The target was a bacterial IS200/IS605 family transposase.

Target sequence: MVLDKNTHSVFSINIHIVFCIKYRRKVLNDTISERLKDIFKKIAPKYDIILTDWEHDTDHIHMLIRMSPKTELSKFINAYKSASSRLIKKDFPSIKSMLWKESFWSRSYLAISVGGAPIEVVKKYIENQGKQR

Starting antibody Fv, numbered sequentially along each chain: VH: EVQLVESGGGLVQPGGSLRLSCAASGYTFSDGIIHWVRQAPGKGLEWIGGIIPVMGASIFSPKFKGRFTISADTSKNTAYLQMNSLRAEDTAVYYCARSYYLNPFDYWGQGTLVTVSS VL: DIQMTQSPSSLSASVGDRVTITCRASSSSVNIYVHWYQQKPGKAPKLLIYSNNNLQSGVPSRFSGSRSGTDFTLTISSLQPEDFATYYCQQSSLTSFRRTFGQGTKVEIK

This is the structural model for those sequences.
């Protein structure tokens, strides 16, 4: 059983997240992806988020997470996007020329509840206003 | 009624390329994942990968990453499998199937045969 | 990656027999879900059982599924002539995007 309802404790909320590179610029490789994953794992516990899967292509990343009902997902996403964008450009300066105006992440992202939850949420599209450079 | 219809199969020489189509109808195309599964003659089912159409975001079995790409056109409710550098072992019936993420593949197309032969 | 080892690879049975097919997962995670499909020659697979033990609509009640540890089982309580087919298990998981099929079990007329 994946839900913890029967033991009177926190139930499992599983989310599929997709982040895209701004304008789908093809900047991701295995090395950059591993650094982005390490940053994710460092920040996520502060928000009661556990990363359960990570897959990348050259211009986007798929993540599976588990979170609690108290998790403020949009605050986590803002914190992660901000920190990861700064740290990746610091660690891999050559990618700045591959980016649109050195902007790393697209403002939009996909977050969809998957399995384990009683609610069938087909998709949730959360658009955040970001700063242009 | 949910329908998935594959097309684009046929005979191709080794080293060639082929694009398969999966036309979807009877549901909101952007709400799930379209998967590609193949079955070589007399063999079992093999998952190739899937795509979230609204994001254009695909995931592959490690075996197929690099040679195959998956794309979708939400205006046509169609997913595509682009196969490059084809080999004889790629000869199979290719199916598309739908899921809502971890849910089962509840609807399948009829399959389209790809034969790679010199 | 979660591997699914399906057994037996084939079996011969008579109408009325109880048939059991097993898939063993390489991981004991409680987050693994197994789906079962039936495939007849020249046809696409058809969903029978989803999420271990849920019967798909329109599927006869002689089909059932269960889980014990890493073993996931499809049972046909009384085999019928239309049940001679190949059966596949498939895993999905809350901890992985990837799907894995078992290698299949062919059920043949004895």
């Amino acid at each position: 059983m994946v839900l913890d309802k029967n033991t009177h404790s926190v139930f499992s909320i599983n989310i599929h997240i997709v982040f895209c590179i701004k304008y789908r610029r093809k900047v991701l490789n295995d090395t950059i992806s591993e650094r982005l994953k390490d940053i994710f794992k460092k920040i996520a516990p502060k928000y009661d988020i556990i990363l359960t899967d990570w897959e990348h292509d050259t211009d986007h990343i798929h993540m599976l997470i588990r979170m609690s009902p108290k998790t403020e997902l949009s605050k986590f996403i803002n914190a992660y996007k901000s920190a990861s964008s700064r740290l990746i450009k610091k660690d891999f300066p050559s990618i700045k020329s591959m980016l649109w105006k050195e902007s790393f992440w697209s403002r939009s992202y996909l977050a969809i509840s998957v399995g384990g939850a009683p609610i069938e949420v087909v998709k949730k599209y959360i658009e955040n206003q970001g700063k242009q450079r | 009624e949910v329908q998935l219809v594959e097309s684009g199969g046929g005979l191709v020489q080794p080293g060639g390329s082929l694009r398969l189509s999966c036309a979807a109808s009877g549901y909101t195309f952007s709400d799930g994942i379209i998967h590609w599964v193949r079955q070589a003659p007399g063999k079992g089912l093999e998952w190739i990968g899937g795509i979230i159409p609204v994001m254009g975001a695909s995931i592959f079995s490690p075996k197929f990453k690099g040679r195959f790409t998956i794309s979708a056109d939400t205006s046509k409710n169609t997913a595509y499998l682009q196969m490059n550098s084809l080999r004889a072992e790629d000869t199979a019936v290719y199916y598309c199937a739908r899921s809502y993420y971890l849910n089962p593949f509840d609807y399948w197309g009829q399959g389209t045969l790809v034969t790679v032969s010199s | 990656d979660i591997q699914m080892t399906q057994s037996p690879s084939s079996l011969s049975a008579s109408v009325g027999d109880r048939v059991t097919i097993t898939c063993r997962a390489s991981s004991s995670s409680v987050n693994i879900y197994v789906h079962w499909y039936q495939q007849k020659p020249g046809k696409a697979p058809k969903l029978l059982i989803y999420s271990n033990n849920n019967l798909q609509s329109g599927v006869p009640s002689r089909f059932s599924g269960s889980r014990s540890g890493t073993d996931f089982t499809l049972t046909i309580s009384s085999l019928q002539p239309e049940d001679f087919a190949t059966y596949y298990c498939q895993q999905s998981s809350l901890t992985s995007f990837r799907r894995t099929f078992g290698q299949g079990t062919k059920v043949e007329i004895k």

All structures and effects described here came from computation, and none was measured in an experiment.

Trial 1 combined heavy M55T and Y101I, and predicted affinity was far lower. Heavy M55 had rested against target V18 and L110, with a backbone hydrogen bond to R24, while heavy Y101 had covered target H16, I112 and V114. The mutant could not be placed reliably. Both replacements were smaller and β-branched, so they may have failed to reach these largely hydrophobic surfaces.

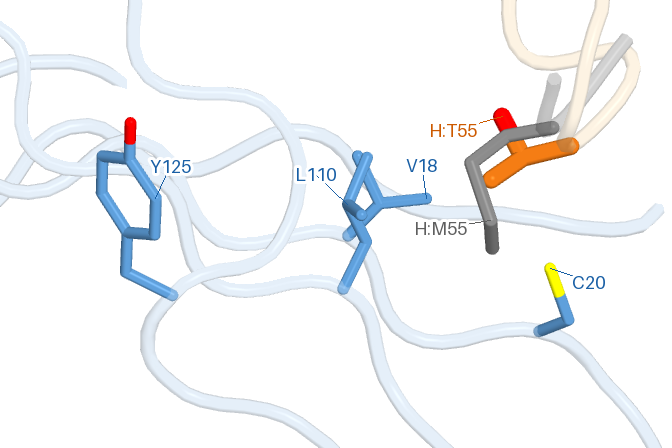
Heavy M55T beside target V18, C20, L110 and Y125, with the old side chain gray, the new one orange and target residues blue. Each close-up shows one of several predicted models, with close polar atoms joined by dashes; the text goes by what most predictions agree on, which may be fewer bonds.

In trial 2, heavy I59R with light T95D ranked lower than the starting design. Heavy I59 had leaned on target H62, and light T95 on target T52. No dependable model of the new complex emerged. Putting charges at two uncharged contacts may have been costly, but their effects could not be separated.

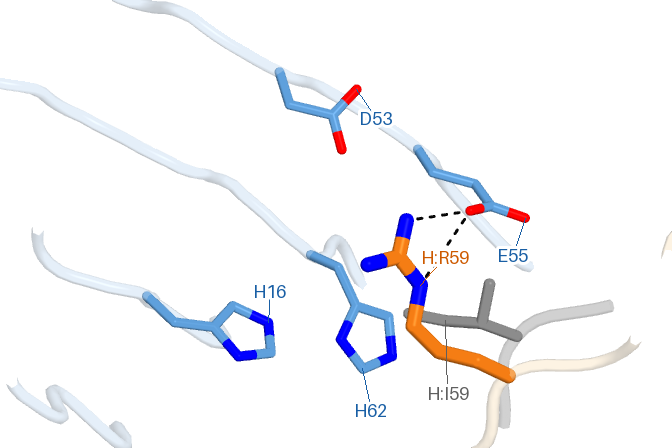
Heavy I59R with target H16, D53, E55 and H62.

Heavy V54Q and light F97M, in trial 3, left predicted affinity about unchanged, and neither was kept. Light M97 filled the same site as phenylalanine, among target H16, D53, E55, H62, M63 and L64, and preserved the backbone hydrogen bond to D53. Heavy Q54 only grazed target L110, where valine had made no lasting contact. A flexible hydrophobic side chain could apparently stand in for the ring at light 97.

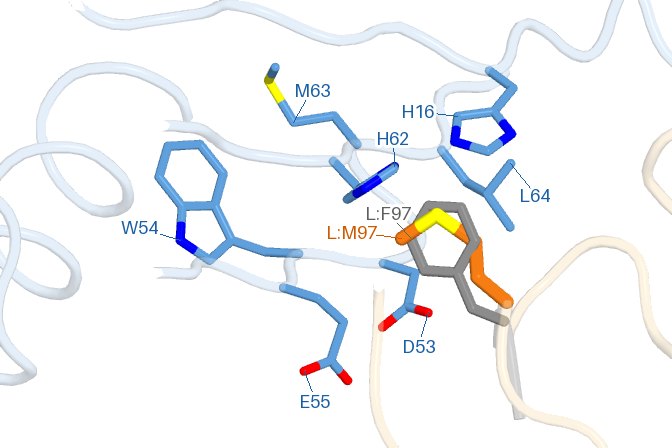
Light F97M among target H16, D53, W54, E55, H62, M63 and L64.

Trial 4 paired heavy D31L with I59S and was predicted to bind far worse. Heavy D31 had made no consistent contact, whereas heavy I59 had lain against target H62. The mutant's position on the target was uncertain. Losing the hydrophobic bulk at heavy 59 was a plausible cause, though an indirect effect of D31L remained possible.

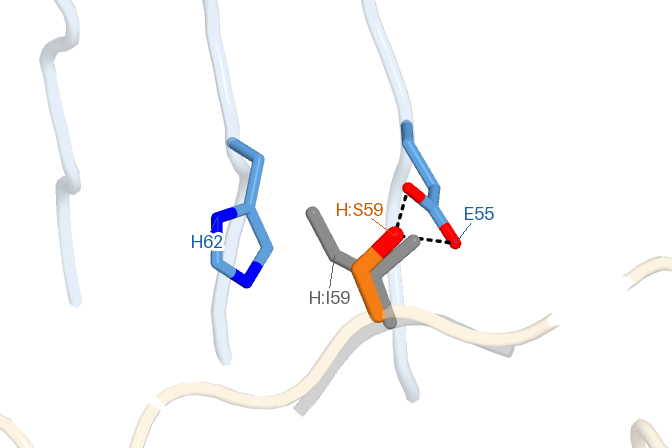
Heavy I59S near target E55 and H62.

Trial 5 introduced heavy S58W and Y100D, which together were computed to be favorable and became the running best. Serine at heavy 58, in CDR-H2, had offered only a backbone hydrogen bond to target H62. Tryptophan kept it, added another to H60, lay against D57 and H60, and hydrogen-bonded to D57. Heavy 100 had no stable contact in either form. Contacts of heavy Y101 with target V114 and light L94 with target G115 were lost. The added surface at heavy 58 may have helped, but Y100D could have contributed too.

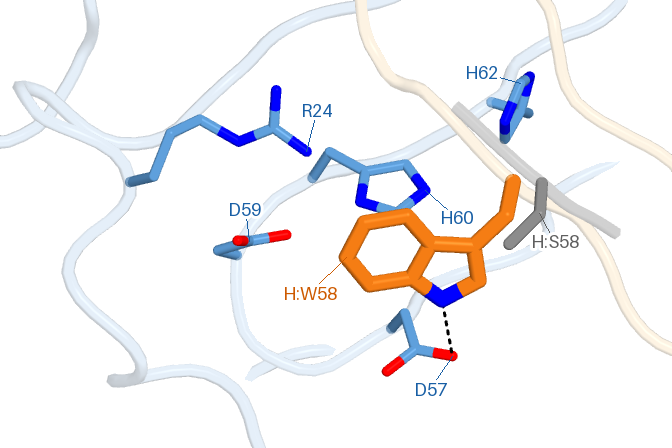
Heavy S58W with target R24, D57, D59, H60 and H62.

Trial 6 made heavy M55I, heavy W58S and light T95G, giving an expected weaker binder than the running best. Heavy I55 retained target V18, L110 and the backbone bond to R24, but exchanged Y109 for C20. Heavy S58 kept its backbone bonds while giving up the ring's contacts with target D57 and H60. Light G95 only skimmed target T52, D53 and L64, and heavy I52 lost target H62. The thinner interface probably accounted for the decline.

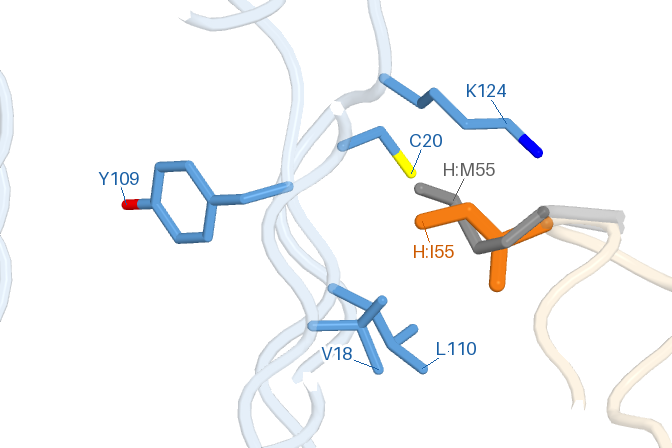
Heavy M55I beside target V18, C20, Y109, L110 and K124.

With only heavy W58S and light T95G, trial 7 also ranked lower than the running best. Again the tryptophan's contacts with target D57 and H60 vanished, and glycine could not replace threonine against target T52. Heavy M55I was therefore not needed for a decline, though either remaining mutation could have caused it.

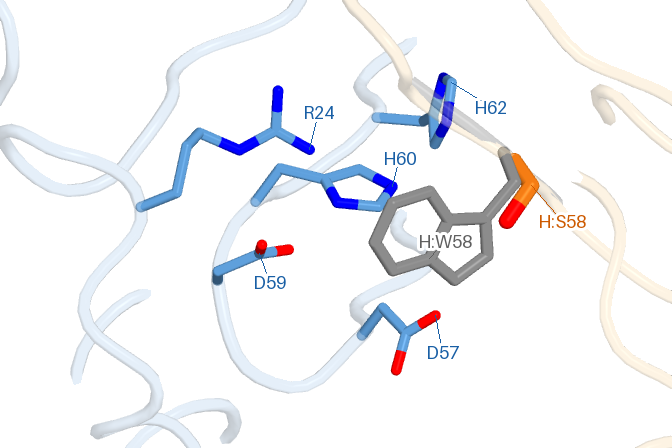
Heavy W58S with target R24, D57, D59, H60 and H62.

For trial 8, heavy I33M and W58S, predicted affinity was far higher, and this became the running best. Heavy S58 again held target H60 and H62 through its backbone alone. Heavy 33, in CDR-H1, made no persistent contact as either residue. Elsewhere, heavy I59 gained target E55, light Y33 reached target G116, and light Y50 reached target P118. Methionine may have adjusted the neighboring loops, but the mutated residues' own contacts did not explain the gain. Tryptophan was evidently dispensable here, which cast suspicion on light T95G in the preceding trials.

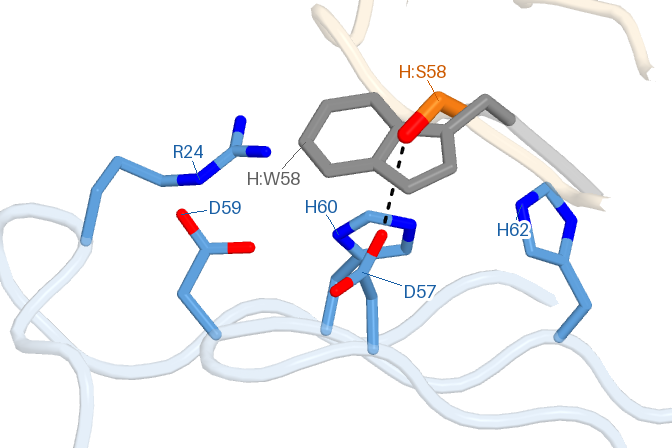
Heavy W58S, made alongside I33M, near target R24, D57, D59, H60 and H62.

Trial 9 added heavy S30T, G56E and S58R, was predicted to bind better, and became the running best. Heavy R58 kept the backbone bonds, lay along target H60 and formed salt bridges with target D57 and D59, despite approaching the positive R24. Heavy E56 retained glycine's backbone bond to target R24, and heavy 30 remained without a stable contact. Heavy A57 gained target V18, while heavy I59 lost target E55 and heavy N103 lost a hydrogen bond to the target I119 backbone. Charge pairing with the acidic loop was the likeliest benefit, although it was not isolated.

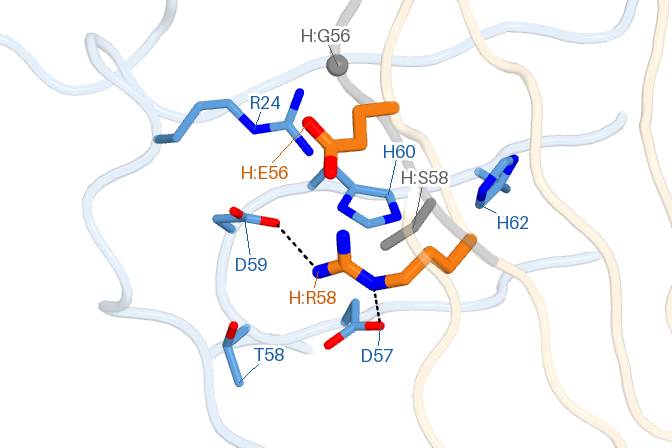
Heavy S58R and G56E with target R24, D57, T58, D59, H60 and H62.

Heavy I52H, heavy A57S and light L94A, in trial 10, were computed to be strongly unfavorable. Heavy H52 kept target L110 and added I112, while heavy S57 kept target V18 but traded H60 for H62. Light L94 had sat against target N14, whereas alanine merely brushed N14, T52 and L64. Heavy L102 also lost target L64. New contacts, including heavy M55 with target C20 and heavy Y101 with target V114, did not compensate. Polar groups beside hydrophobic target residues and the shortened light 94 could each have hurt.

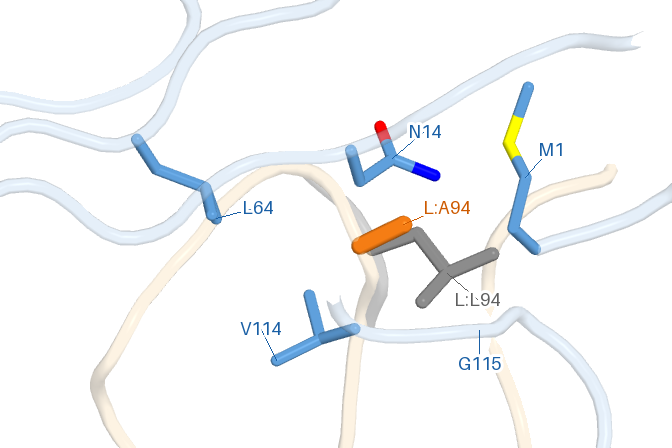
Light L94A near target M1, N14, L64, V114 and G115.

Trial 11, heavy E56R with L102D, ranked about level with the running best and was not carried forward. Heavy R56 preserved the backbone bond to target R24 while bringing a like charge near it. Heavy D102, in CDR-H3, kept target V114 and exchanged leucine's contact with L64 for a hydrogen bond to H16. Heavy R58 moved against target D57 and away from R24, losing its D59 salt bridge and its side-chain contact with H60. Gains and losses may have canceled.

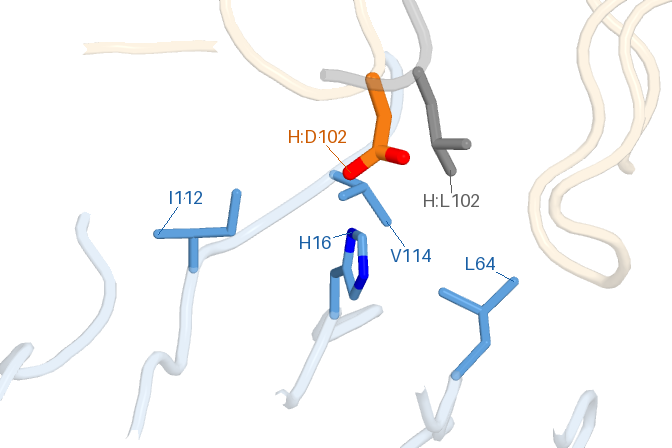
Heavy L102D with target H16, L64, I112 and V114.

Trial 12 combined heavy R58L, light L94Q and light F97Y into what was expected to be a much weaker binder. Heavy L58 kept the backbone bonds and the contact with target H60, but could not form salt bridges. Light Q94 hydrogen-bonded to target N14 and reached G115. Light Y97 made hydrogen bonds to target H16 and the M63 backbone, yet lost D53 and E55, including the backbone bond to D53. The hydroxyl may have displaced the ring, and the new polar bonds apparently did not repay the losses.

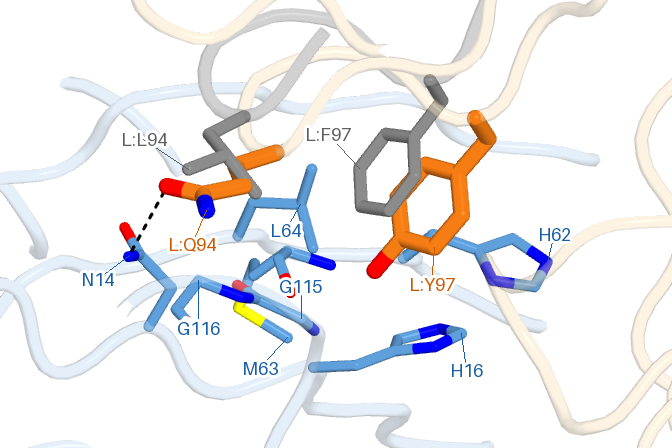
Light F97Y and L94Q among target N14, H16, H62, M63, L64, G115 and G116.

In trial 13, heavy I52H, heavy I59S and light T95Q ranked far lower. Heavy H52 had only glancing contact with target L110 and I112, where isoleucine had sat against L110. Heavy S59 exchanged contact with target H62 for a hydrogen bond to E55, and light Q95 stayed against target T52. Nearby, heavy E56 lost its bond to target R24, heavy A57 lost target H60, and heavy R58 lost target D59. Removing both isoleucines may have loosened CDR-H2 as a whole.

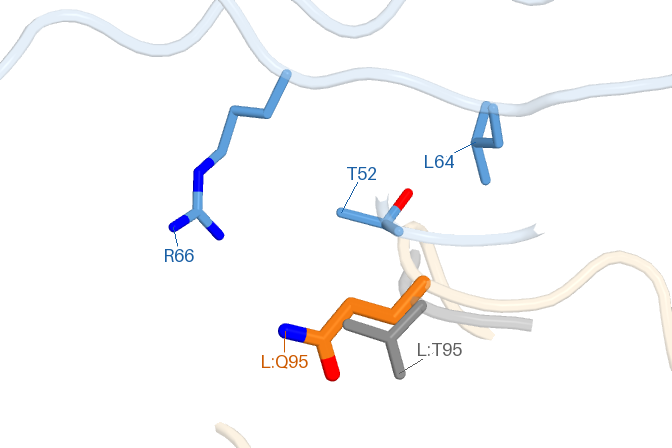
Light T95Q beside target T52, L64 and R66.

Trial 14 made light F97G and R98S, and predicted affinity was much lower. Neither new residue held the target, so phenylalanine's broad contact and arginine's salt bridge with target E55 both disappeared. The antibody shifted, and although light T95 found a hydrogen bond to target D53, heavy R58 lost its salt bridge to target D57. This CDR-L3 pair probably anchored the binding orientation.

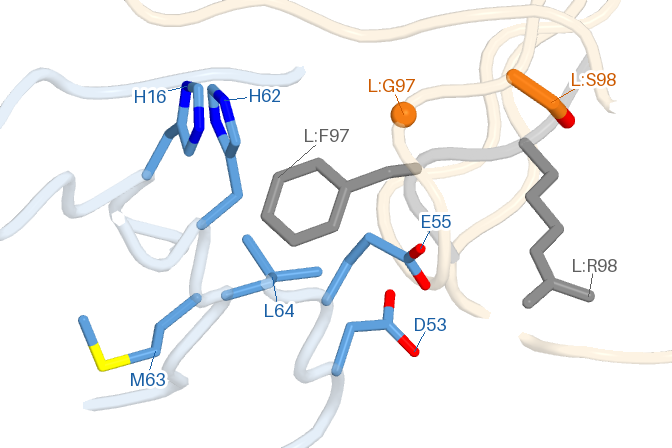
Light F97G and R98S with target H16, D53, E55, H62, M63 and L64.

The best design overall came from trial 9 and carried heavy S30T, I33M, G56E, S58R and Y100D. It was predicted to bind far better than the starting design, with a confidently modelled interface.

Final sequence: VH: EVQLVESGGGLVQPGGSLRLSCAASGYTFTDGMIHWVRQAPGKGLEWIGGIIPVMEARIFSPKFKGRFTISADTSKNTAYLQMNSLRAEDTAVYYCARSDYLNPFDYWGQGTLVTVSS VL: DIQMTQSPSSLSASVGDRVTITCRASSSSVNIYVHWYQQKPGKAPKLLIYSNNNLQSGVPSRFSGSRSGTDFTLTISSLQPEDFATYYCQQSSLTSFRRTFGQGTKVEIK

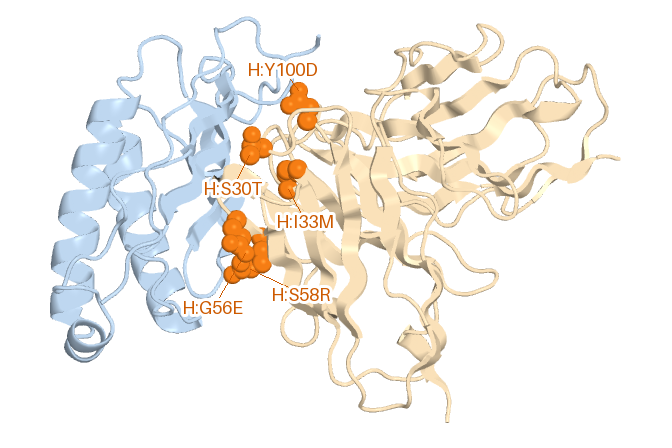
The final complex, with the target pale blue, the binder pale orange and side chains that differ from the start as orange spheres.

Overall, the predictions favored hydrophobic cover of the target's strands, with positive charges meeting its acidic residues. Light 97 suited phenylalanine or methionine near target H16, H62 and L64, beside light R98 paired with target E55. In CDR-H2, the favored arrangement had heavy I52 and M55 against target L110, heavy A57 against target V18, and heavy I59 against target H62. Heavy 58 bonded through its backbone to target H60 and H62, and arginine there also reached D57 and D59. Heavy 56 tolerated glycine or either charge. Light L94 and T95 and heavy Y101 and L102 completed the surface, while heavy M33 and D100 accompanied gains without stable contacts of their own.

The predictions disfavored combinations that shortened heavy 55 and 101 or light 94, put polar residues at heavy 52 or 59, replaced light T95, or placed tyrosine or glycine at light 97. Because mutations always came in groups, these preferences remained inferences about individual positions.